User: The target is a YtpR family tRNA-binding protein from an unclassified Spiroplasma.

Target sequence: MGCSLLFGVQSFPFNINQQPQFIVGKILERKKHPNSDKLNICQVDIGLSTEQIICGADNCDIGQLVVVARVGAIMPSCLKIVPSELRGIISNGMLCSERELGLPITIIGKKIMLLSKQQYHLGNSFWKEYYNGQN

Starting antibody Fv, each chain numbered sequentially: VH: EVKLEESGGGLVQPGGSMKLSCVASGFSVGDYYMNWVRQSPEKGLEWVAEISKKADGGGTHYAESVKGRFTISRDDSKSSVYLQMNNLRPEDTGIYYCTRIKGLRFDYWGQGTLVTVSA VL: DIVLTQSPASLAVSLGQRATISCRASESVSLFGVDLLNWFQQKPGQPPKLLIYSADDLASGVPARFSGSGSGTDFSLNIHPMEEDDIAMYFCQQVKSRPTTFGGGTKLEIK

Predicted structure:
């Protein structure tokens, strides 16, 4: 996925022959980051693998379906997701908010987007399932 | 009660050496990241050095301006953190604070010790 | 290095009124969805005292008349109502990137 500065509209490239950059994940574990004040270390199932992702949102609760920006993803802000580290704890992705995805804001505060199990399926492309639900 | 008390400051000529001490009470210095931060009228508050908690390996980090000249160390048996300062320069002049870090909060600071580097 | 610019450099506020101090970062101090910015109070002859961490969380023992706000690059410290005990220097600090850096300070006085 790329970003678009001309229209302020998020690009939604879909290529059936590539791994999705934004994938539906499920939070399996959450622990407090030992050297931070508000951060959690999450273990996130993205289908064929589990990724460690640090998250500071209030609602990164075990069992939630979430949007994972994988390492290599390009955010609508043009930020490239890379492995990140704070005090020796590595984050291999990002749990996305509606604002970070360029979507209409329905949740106020420091919150990640939570996904309905009726529309979204673990391991699937987020954008593909989001686009299909926009009928 | 958590307390930090710095000592060892004073007047020193450029090129000289000085060792600062920070005695802690009310906590184990090995359980926290410990830092030196200095303050001067010209540069304000300026981070100097960090020693990580024992559980994270006790690694050290330095501001670029002091790298190679200053060494932070810790002695758990004396509840102390030290800053060895070599090849001192006039721009190293300031009040040196020892501070404890909990999470990312610099939550306790000592009263400071004045270091003056002047010919 | 992330540069923090405070404004104003000096501020005089009447007792009981609101004091507002700004801190602007040269780049975002947000990481993993958290704004890694602290605020300190420093009275003459004393070390800095932590007031606010993570942009808007009160440190232990700090009165509720202190509050923090902002995100990304633009932050504010508010004191309301202003009390005589609040005469001090105030500093912001970012803890996102090494080296941690501090703002230049704001002197707060009674008008």
């Amino acid at each position: 996925m790329g970003c678009s500065l001309l229209f302020g509209v998020q690009s939604f490239p879909f290529n059936i022959n590539q791994q999705p950059q934004f994938i539906v994940g499920k939070i399996l574990e959450r622990k407090k980051h030992p050297n931070s004040d508000k951060l959690n270390i999450c273990q996130v199932d993205i289908g064929l693998s589990t990724e460690q992702i640090i998250c500071g949102a209030d609602n990164c609760d075990i069992g939630q379906l979430v949007v994972v920006a994988r390492v290599g993803a390009i955010m609508p802000s043009c930020l490239k997701i890379v492995p990140s580290e704070l005090r020796g704890i590595i984050s291999n992705g990002m749990l996305c908010s509606e604002r970070e995805l360029g979507l209409p804001i329905t949740i106020i505060g420091k919150k990640i987007m939570l996904l309905s199990k009726q529309q979204y399926h673990l391991g699937n492309s987020f954008w593909k399932e989001y686009y299909n639900g926009q009928n | 009660e958590v307390k930090l008390e710095e000592s060892g400051g004073g007047l020193v000529q450029p090129g000289g050496s000085m060792k600062l001490s920070c005695v802690a009470s009310g906590f184990s210095v090995g359980d926290y990241y410990m830092n030196w931060v200095r303050q001067s009228p010209e540069k304000g508050l300026e981070w100097v050095a960090e020693i990580s908690k024992k559980a994270d390996g006790g690694g050290t980090h330095y501001a670029e301006s002091v790298k190679g000249r200053f060494t932070i160390s810790r002695d758990d048996s004396k509840s102390s953190v030290y800053l060895q300062m070599n090849n001192l320069r006039p721009e190293d002049t300031g009040i040196y604070y020892c501070t404890r870090i909990k999470g990312l909060r610099f939550d306790y600071w000592g009263q400071g010790t004045l270091v003056t580097v002047s010919a | 290095d992330i540069v923090l610019t405070q404004s104003p450099a000096s501020l005089a506020v009447s007792l009981g009124q609101r004091a507002t101090i700004s801190c602007r970062a040269s780049e975002s101090v947000s990481l993993f969805g958290v704004d890694l910015l602290n605020w300190f109070q420093q009275k003459p002859g004393q070390p800095p005292k932590l007031l606010i961490y993570s942009a808007d969380d009160l440190a232990s023992g700090v009165p509720a008349r202190f509050s923090g706000s902002g995100s990304g690059t633009d932050f504010s410290l508010n004191i309301h109502p202003m009390e005589e005990d609040d005469i001090a220097m105030y500093f912001c600090q970012q803890v996102k990137s090494r080296p941690t850096t501090f703002g230049g300070g704001t002197k707060l006085e009674i008008k």

Advisor: All structures and binding outcomes here are computed, not measured.

User: I'm tempted to drop heavy R105K with light Y53N/S54F. Heavy R105 salt-bridges target D37, while light Y53 and S54 touch target D37 and K38. Would I miss a better binder?

Advisor: No, predicted binding declines sharply, with no reliable pose. Disturbing so much around target D37 and K38 may be responsible. The start remains the running best.

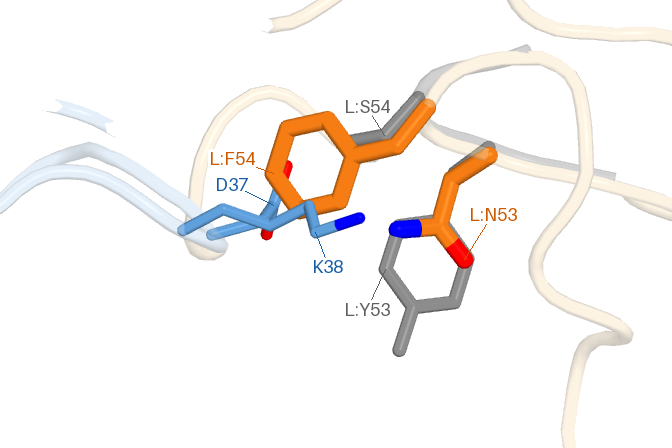
Light S54F and Y53N, overlaid on the earlier pose near target D37 and K38, with old side chains gray, new ones orange and target residues blue. The close-ups each come from a single predicted structure, whose polar contacts are dashed; the text counts only contacts that most of the models share.

User: Heavy Y33 rests against target R87, and heavy D56 hydrogen-bonds to target N35. Tag heavy Y33F/D56T: better, worse or tie.

Advisor: Far worse in the prediction, and the pose is uncertain. Losing the hydroxyl or the carboxylate could matter, but this mutant cannot separate them.

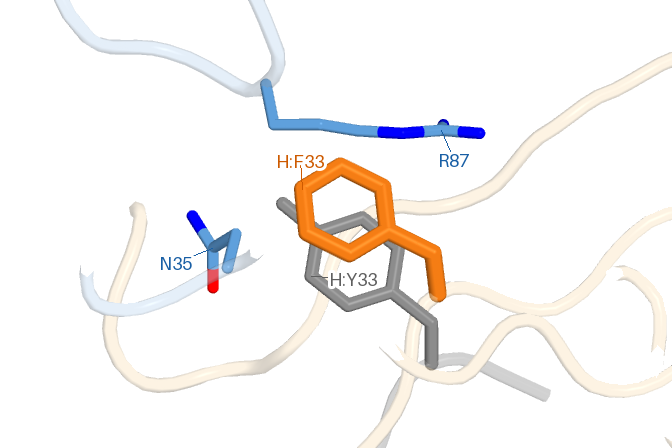
Heavy Y33F with target N35 and R87.

User: Heavy G103 has a backbone hydrogen bond to target R87, light L31 grazes target L39, and light V95 has no steady contact. Does heavy G103F with light L31F/V95S strengthen or weaken the complex?

Advisor: It strengthens the modelled complex and becomes the running best. Heavy F103 lies against target N35, S36 and D37, and light F31 against target L39, I54, S84, E85 and L86. Light S95 has no steady contact. Heavy L104 trades its bond to target D37 for packing against target L86 and R87. The rings probably bury more surface, though neither is tested alone.

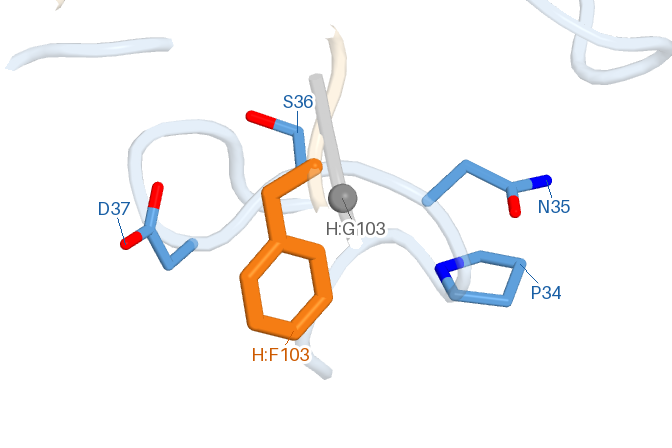
Heavy G103F with target P34, N35, S36 and D37.

User: Neither light K96 nor T100 steadily touches the target. Would light K96E/T100I help or hurt?

Advisor: Hurt, by the prediction, so neither is carried forward. The new residues also lack steady contact, and light D35 gains a salt bridge to target K110. These contacts don't explain the decline.

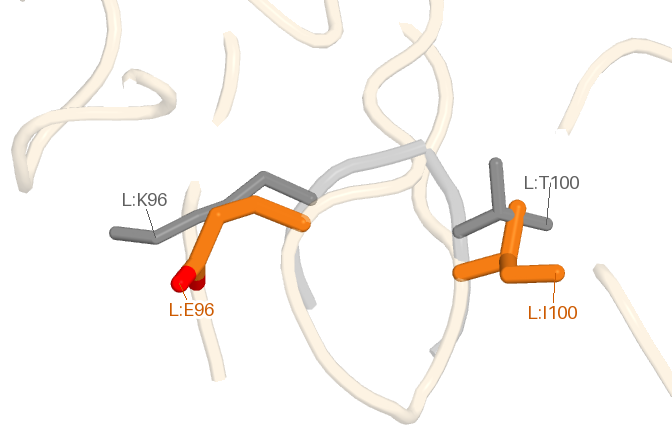
Light K96E and T100I, with no target residue close enough to draw.

User: Would dropping heavy Y33F with light F32L/R98L lose me a better binder? Heavy Y33 touches target R87, and light R98 sits near that like charge. Light F32 contacts target I54, S84, S91 and M94, with a backbone bond to target G56.

Advisor: No, drop it; predicted binding falls steeply and no dependable pose emerges. Leucine may cover light F32's patch poorly, but heavy Y33F, shared with an earlier loss, is also suspect.

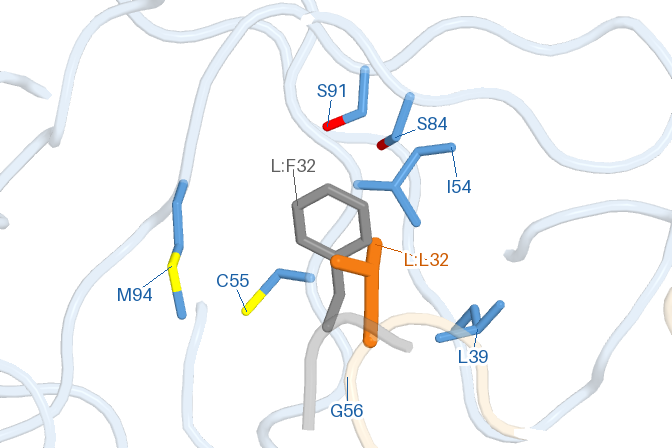
Light F32L with target L39, I54, G56, S84, S91 and M94.

User: Heavy G57 and light P99 and T100 make no steady target contact. Is heavy G57S with light P99L/T100I better, worse or a tie?

Advisor: Better, as computed, and it becomes the running best. Of the new residues, only light I100 reaches the target, brushing R87. Light S95 gains a backbone hydrogen bond to target R87, light L36 meets target L86, and heavy L104 meets target N35. Heavy Y33 and E50 lose target R87, and heavy K53 loses its bond to target N35. Removing proline may let light CDR3 settle around that arginine, but no substitution is isolated.

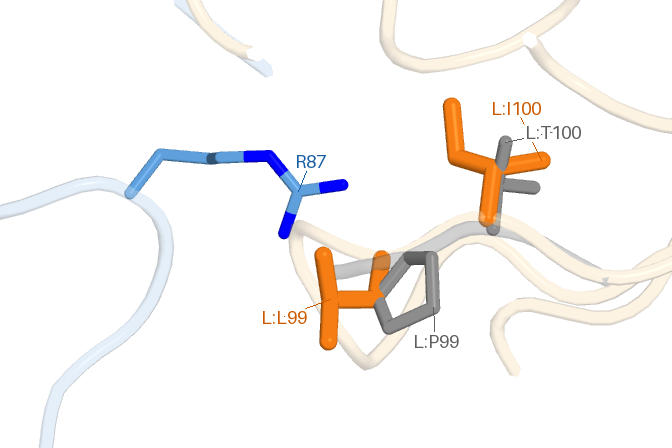
Light T100I and P99L near target R87, with the old binder overlaid on the new pose.

User: Heavy G30 has no steady contact, light S54 touches target K38, and light K96 now bonds to target R87 through its backbone. Does heavy G30S with light S54D/K96E strengthen or weaken binding?

Advisor: Neither, in the prediction, so the running best stands. Light D54 salt-bridges target K38 but approaches the like-charged target D37, and heavy R105 now sits near target K38. Attraction and repulsion may offset each other. Light E96 keeps the backbone bond, and heavy S30 has no steady contact.

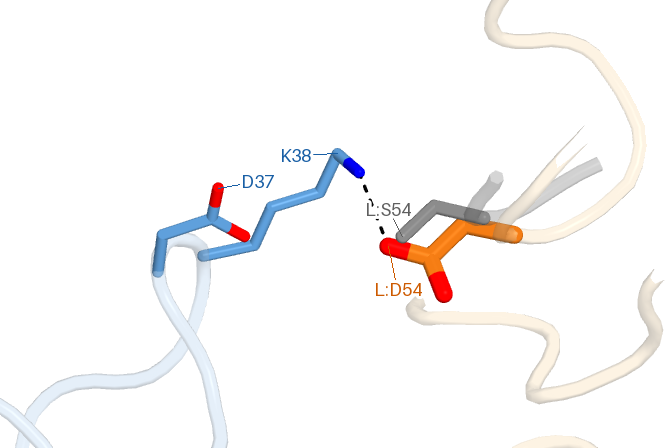
Light S54D with target D37 and K38.

User: Would light S54D/K96E alone help or hurt, replacing the same neighbors of target K38 and R87?

Advisor: Neither, really; predicted binding matches the running best, which stays. The same contacts form, so heavy G30S appears to matter little.

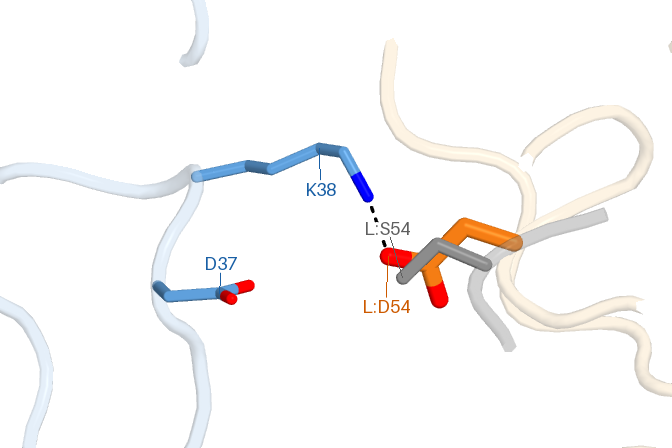
Light S54D beside target D37 and K38.

User: I'm tempted to skip light F31L/S95V. Light F31 touches target L39, I54, S84, E85 and L86, and light S95 has its backbone bond to target R87. Would I miss a better binder?

Advisor: No, predicted binding declines. Light L31 retains only target L86, and light V95 merely skims target R87. Heavy E50 regains target R87, and heavy K53 and D56 regain target N35, but this apparently cannot offset the lost packing and backbone bond.

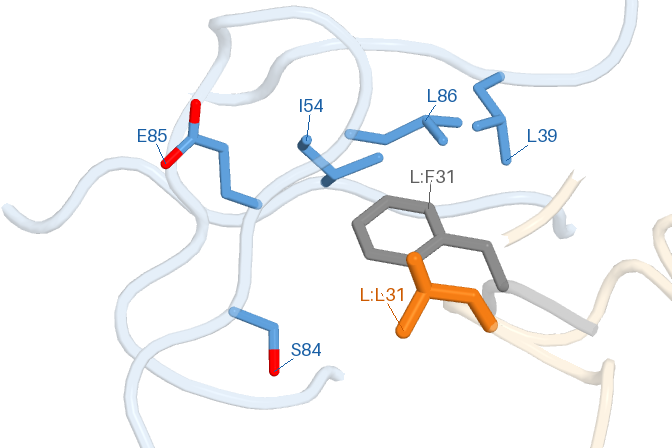
Light F31L with target L39, I54, S84, E85 and L86.

User: Heavy F103 lies along target N35, S36 and D37, and light F31 covers the patch around target I54 and L86. Tag heavy F103H with light F31L: better, worse or tie.

Advisor: Worse, as modelled. Heavy H103 hydrogen-bonds to the backbone of target D37 but loses target N35. Light L31 again keeps only target L86, and light S95 loses its bond to target R87. Reduced nonpolar coverage is a plausible cause.

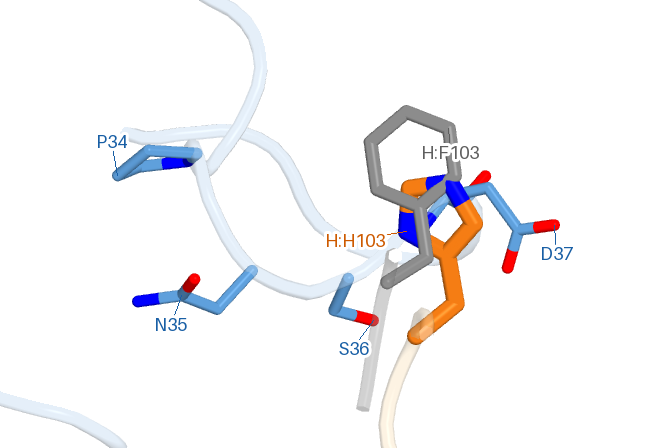
Heavy F103H with target P34, N35, S36 and D37.

User: Heavy Y33 now just grazes target N35, light V34 touches target K38 and L39, and light S95 bonds to target R87. Does heavy Y33G with light V34I/S95K strengthen or weaken the complex?

Advisor: It weakens the predicted complex greatly, leaving no trustworthy pose. Lysine might repel target R87, isoleucine might crowd its site, or losing tyrosine might loosen the binder's loops.

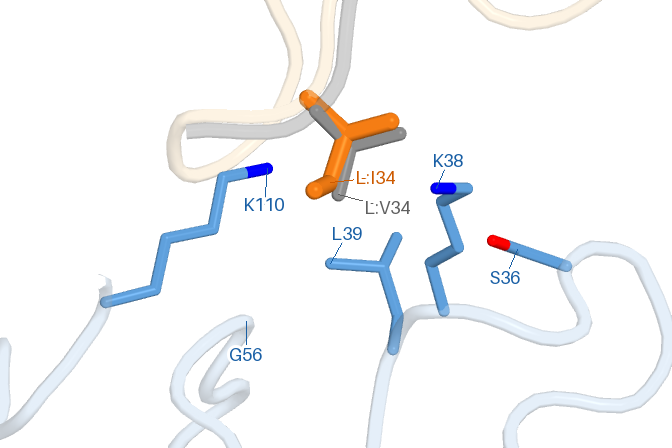
Light V34I overlaid on the earlier pose, with target S36, K38, L39, G56 and K110.

User: Heavy A55 has no steady contact, and light S54 touches target K38. Would heavy A55D with light S54D help or hurt?

Advisor: Help, according to the prediction, and this becomes the running best. Light D54 again salt-bridges target K38 near target D37, while heavy D55 has no steady contact. Light S54D only tied alongside light K96E, so either heavy A55D contributes indirectly or light K96E masked a benefit. The contacts don't settle which.

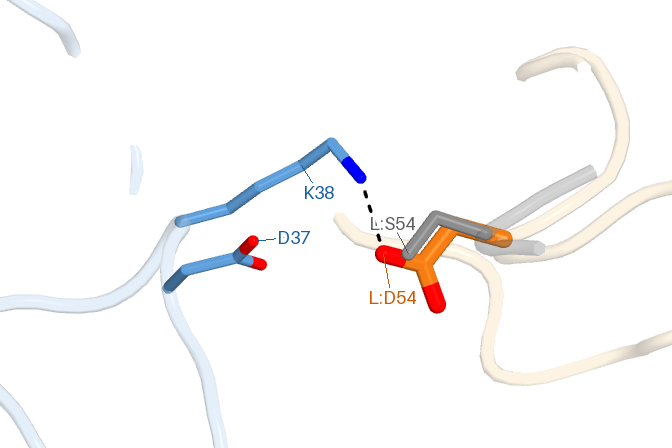
Light S54D near target D37 and K38.

User: Would dropping light F31Q/F32N/S97E cost me a better binder? Light F31 spans target L39, I54 and S84 to L86, light F32 touches target I54, S91 and M94, and light S97 has a backbone bond to target R87.

Advisor: No, computed binding is far worse. Light Q31 hydrogen-bonds to target S84 and keeps most of its neighbors. Light N32 bonds to the backbone of target I54 and G56 but loses target S91 and M94. Light E97 keeps its backbone bond. Polar amides probably replace rings poorly on this largely hydrophobic patch.

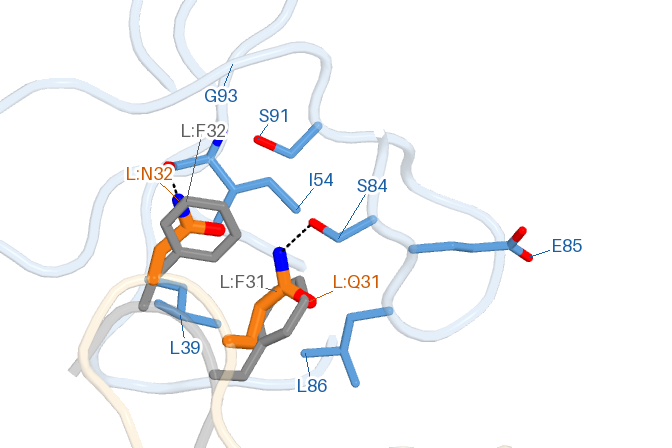
Light F31Q and F32N with target L39, I54, S84, E85, L86 and S91.

User: Heavy Y33 brushes target N35, and light F31 covers the patch around target I54 and L86. Is heavy Y33K with light F31L better, worse or a tie?

Advisor: Far worse, as predicted. Heavy K33 still brushes target N35, light L31 holds only target L86, and light R98 no longer packs against target R87. The drop exceeds those of the other light F31L mutants, hinting that heavy Y33 matters beyond its slight contact.

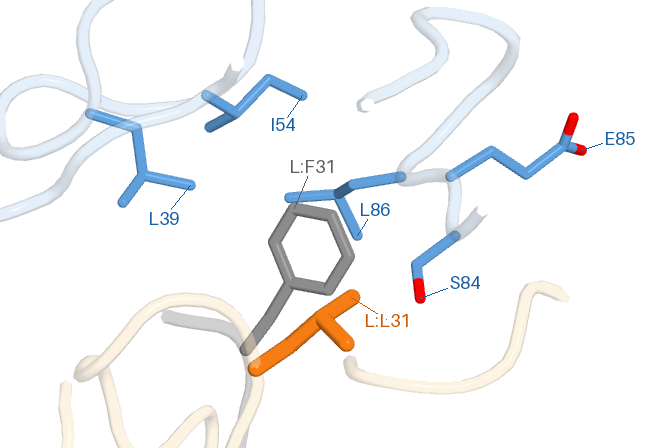
Light F31L beside target L39, I54, S84, E85 and L86.

User: Light F32 touches target I54, S91 and M94, light D57 salt-bridges target K38, and light I100 grazes target R87. Does light F32T/D57N/I100R strengthen or weaken the complex?

Advisor: It weakens predicted binding severely, and the pose is unresolved. Losing a ring, removing a salt bridge and putting a positive charge near target R87 could each contribute.

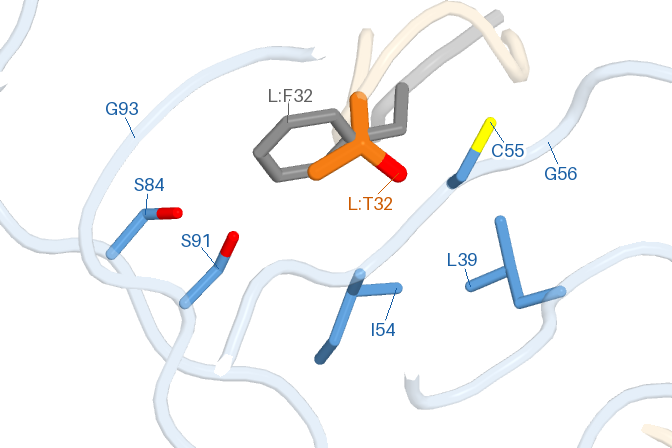
Light F32T with target L39, I54, G56, S84 and S91.

User: Which design is best overall, and what does this target want?

Advisor: The best carries heavy A55D/G57S/G103F and light L31F/S54D/V95S/P99L/T100I. It has a confident modelled interface and is predicted to bind far better than the start.

Final sequence: VH: EVKLEESGGGLVQPGGSMKLSCVASGFSVGDYYMNWVRQSPEKGLEWVAEISKKDDSGGTHYAESVKGRFTISRDDSKSSVYLQMNNLRPEDTGIYYCTRIKFLRFDYWGQGTLVTVSA VL: DIVLTQSPASLAVSLGQRATISCRASESVSFFGVDLLNWFQQKPGQPPKLLIYDADDLASGVPARFSGSGSGTDFSLNIHPMEEDDIAMYFCQQSKSRLITFGGGTKLEIK

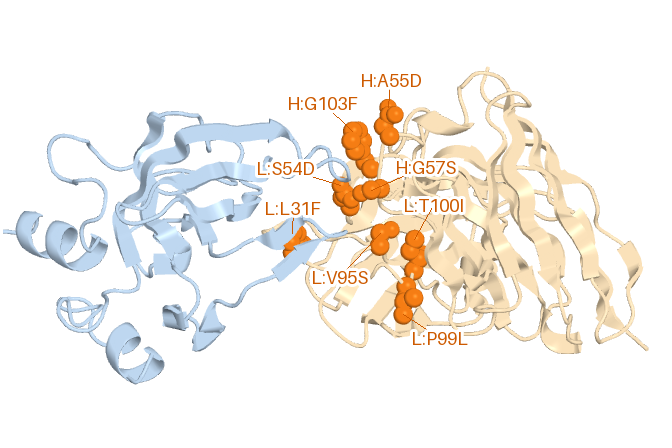
The whole final complex, target pale blue and binder pale orange, with side chains that differ from the start as orange spheres.

The predictions favor aromatic rings at light 31 and 32, over target L39, I54, L86 and M94. They favor phenylalanine at heavy 103 along target N35 to D37, with heavy L104 against target L86 and R87. Target R87 takes hydrogen bonds from the backbone of light 95 to 97, in designs with serine at light 95 and leucine at light 99. Charges pair up nearby: heavy R105 with target D37, and light D54 and D57 with target K38.

The predictions disfavor smaller or polar replacements for those rings, even when hydrogen bonds are gained, and every mutant replacing heavy Y33 fares far worse. New positive charges near target R87 also look risky. Because substitutions always come in groups, each single-position preference remains an inference.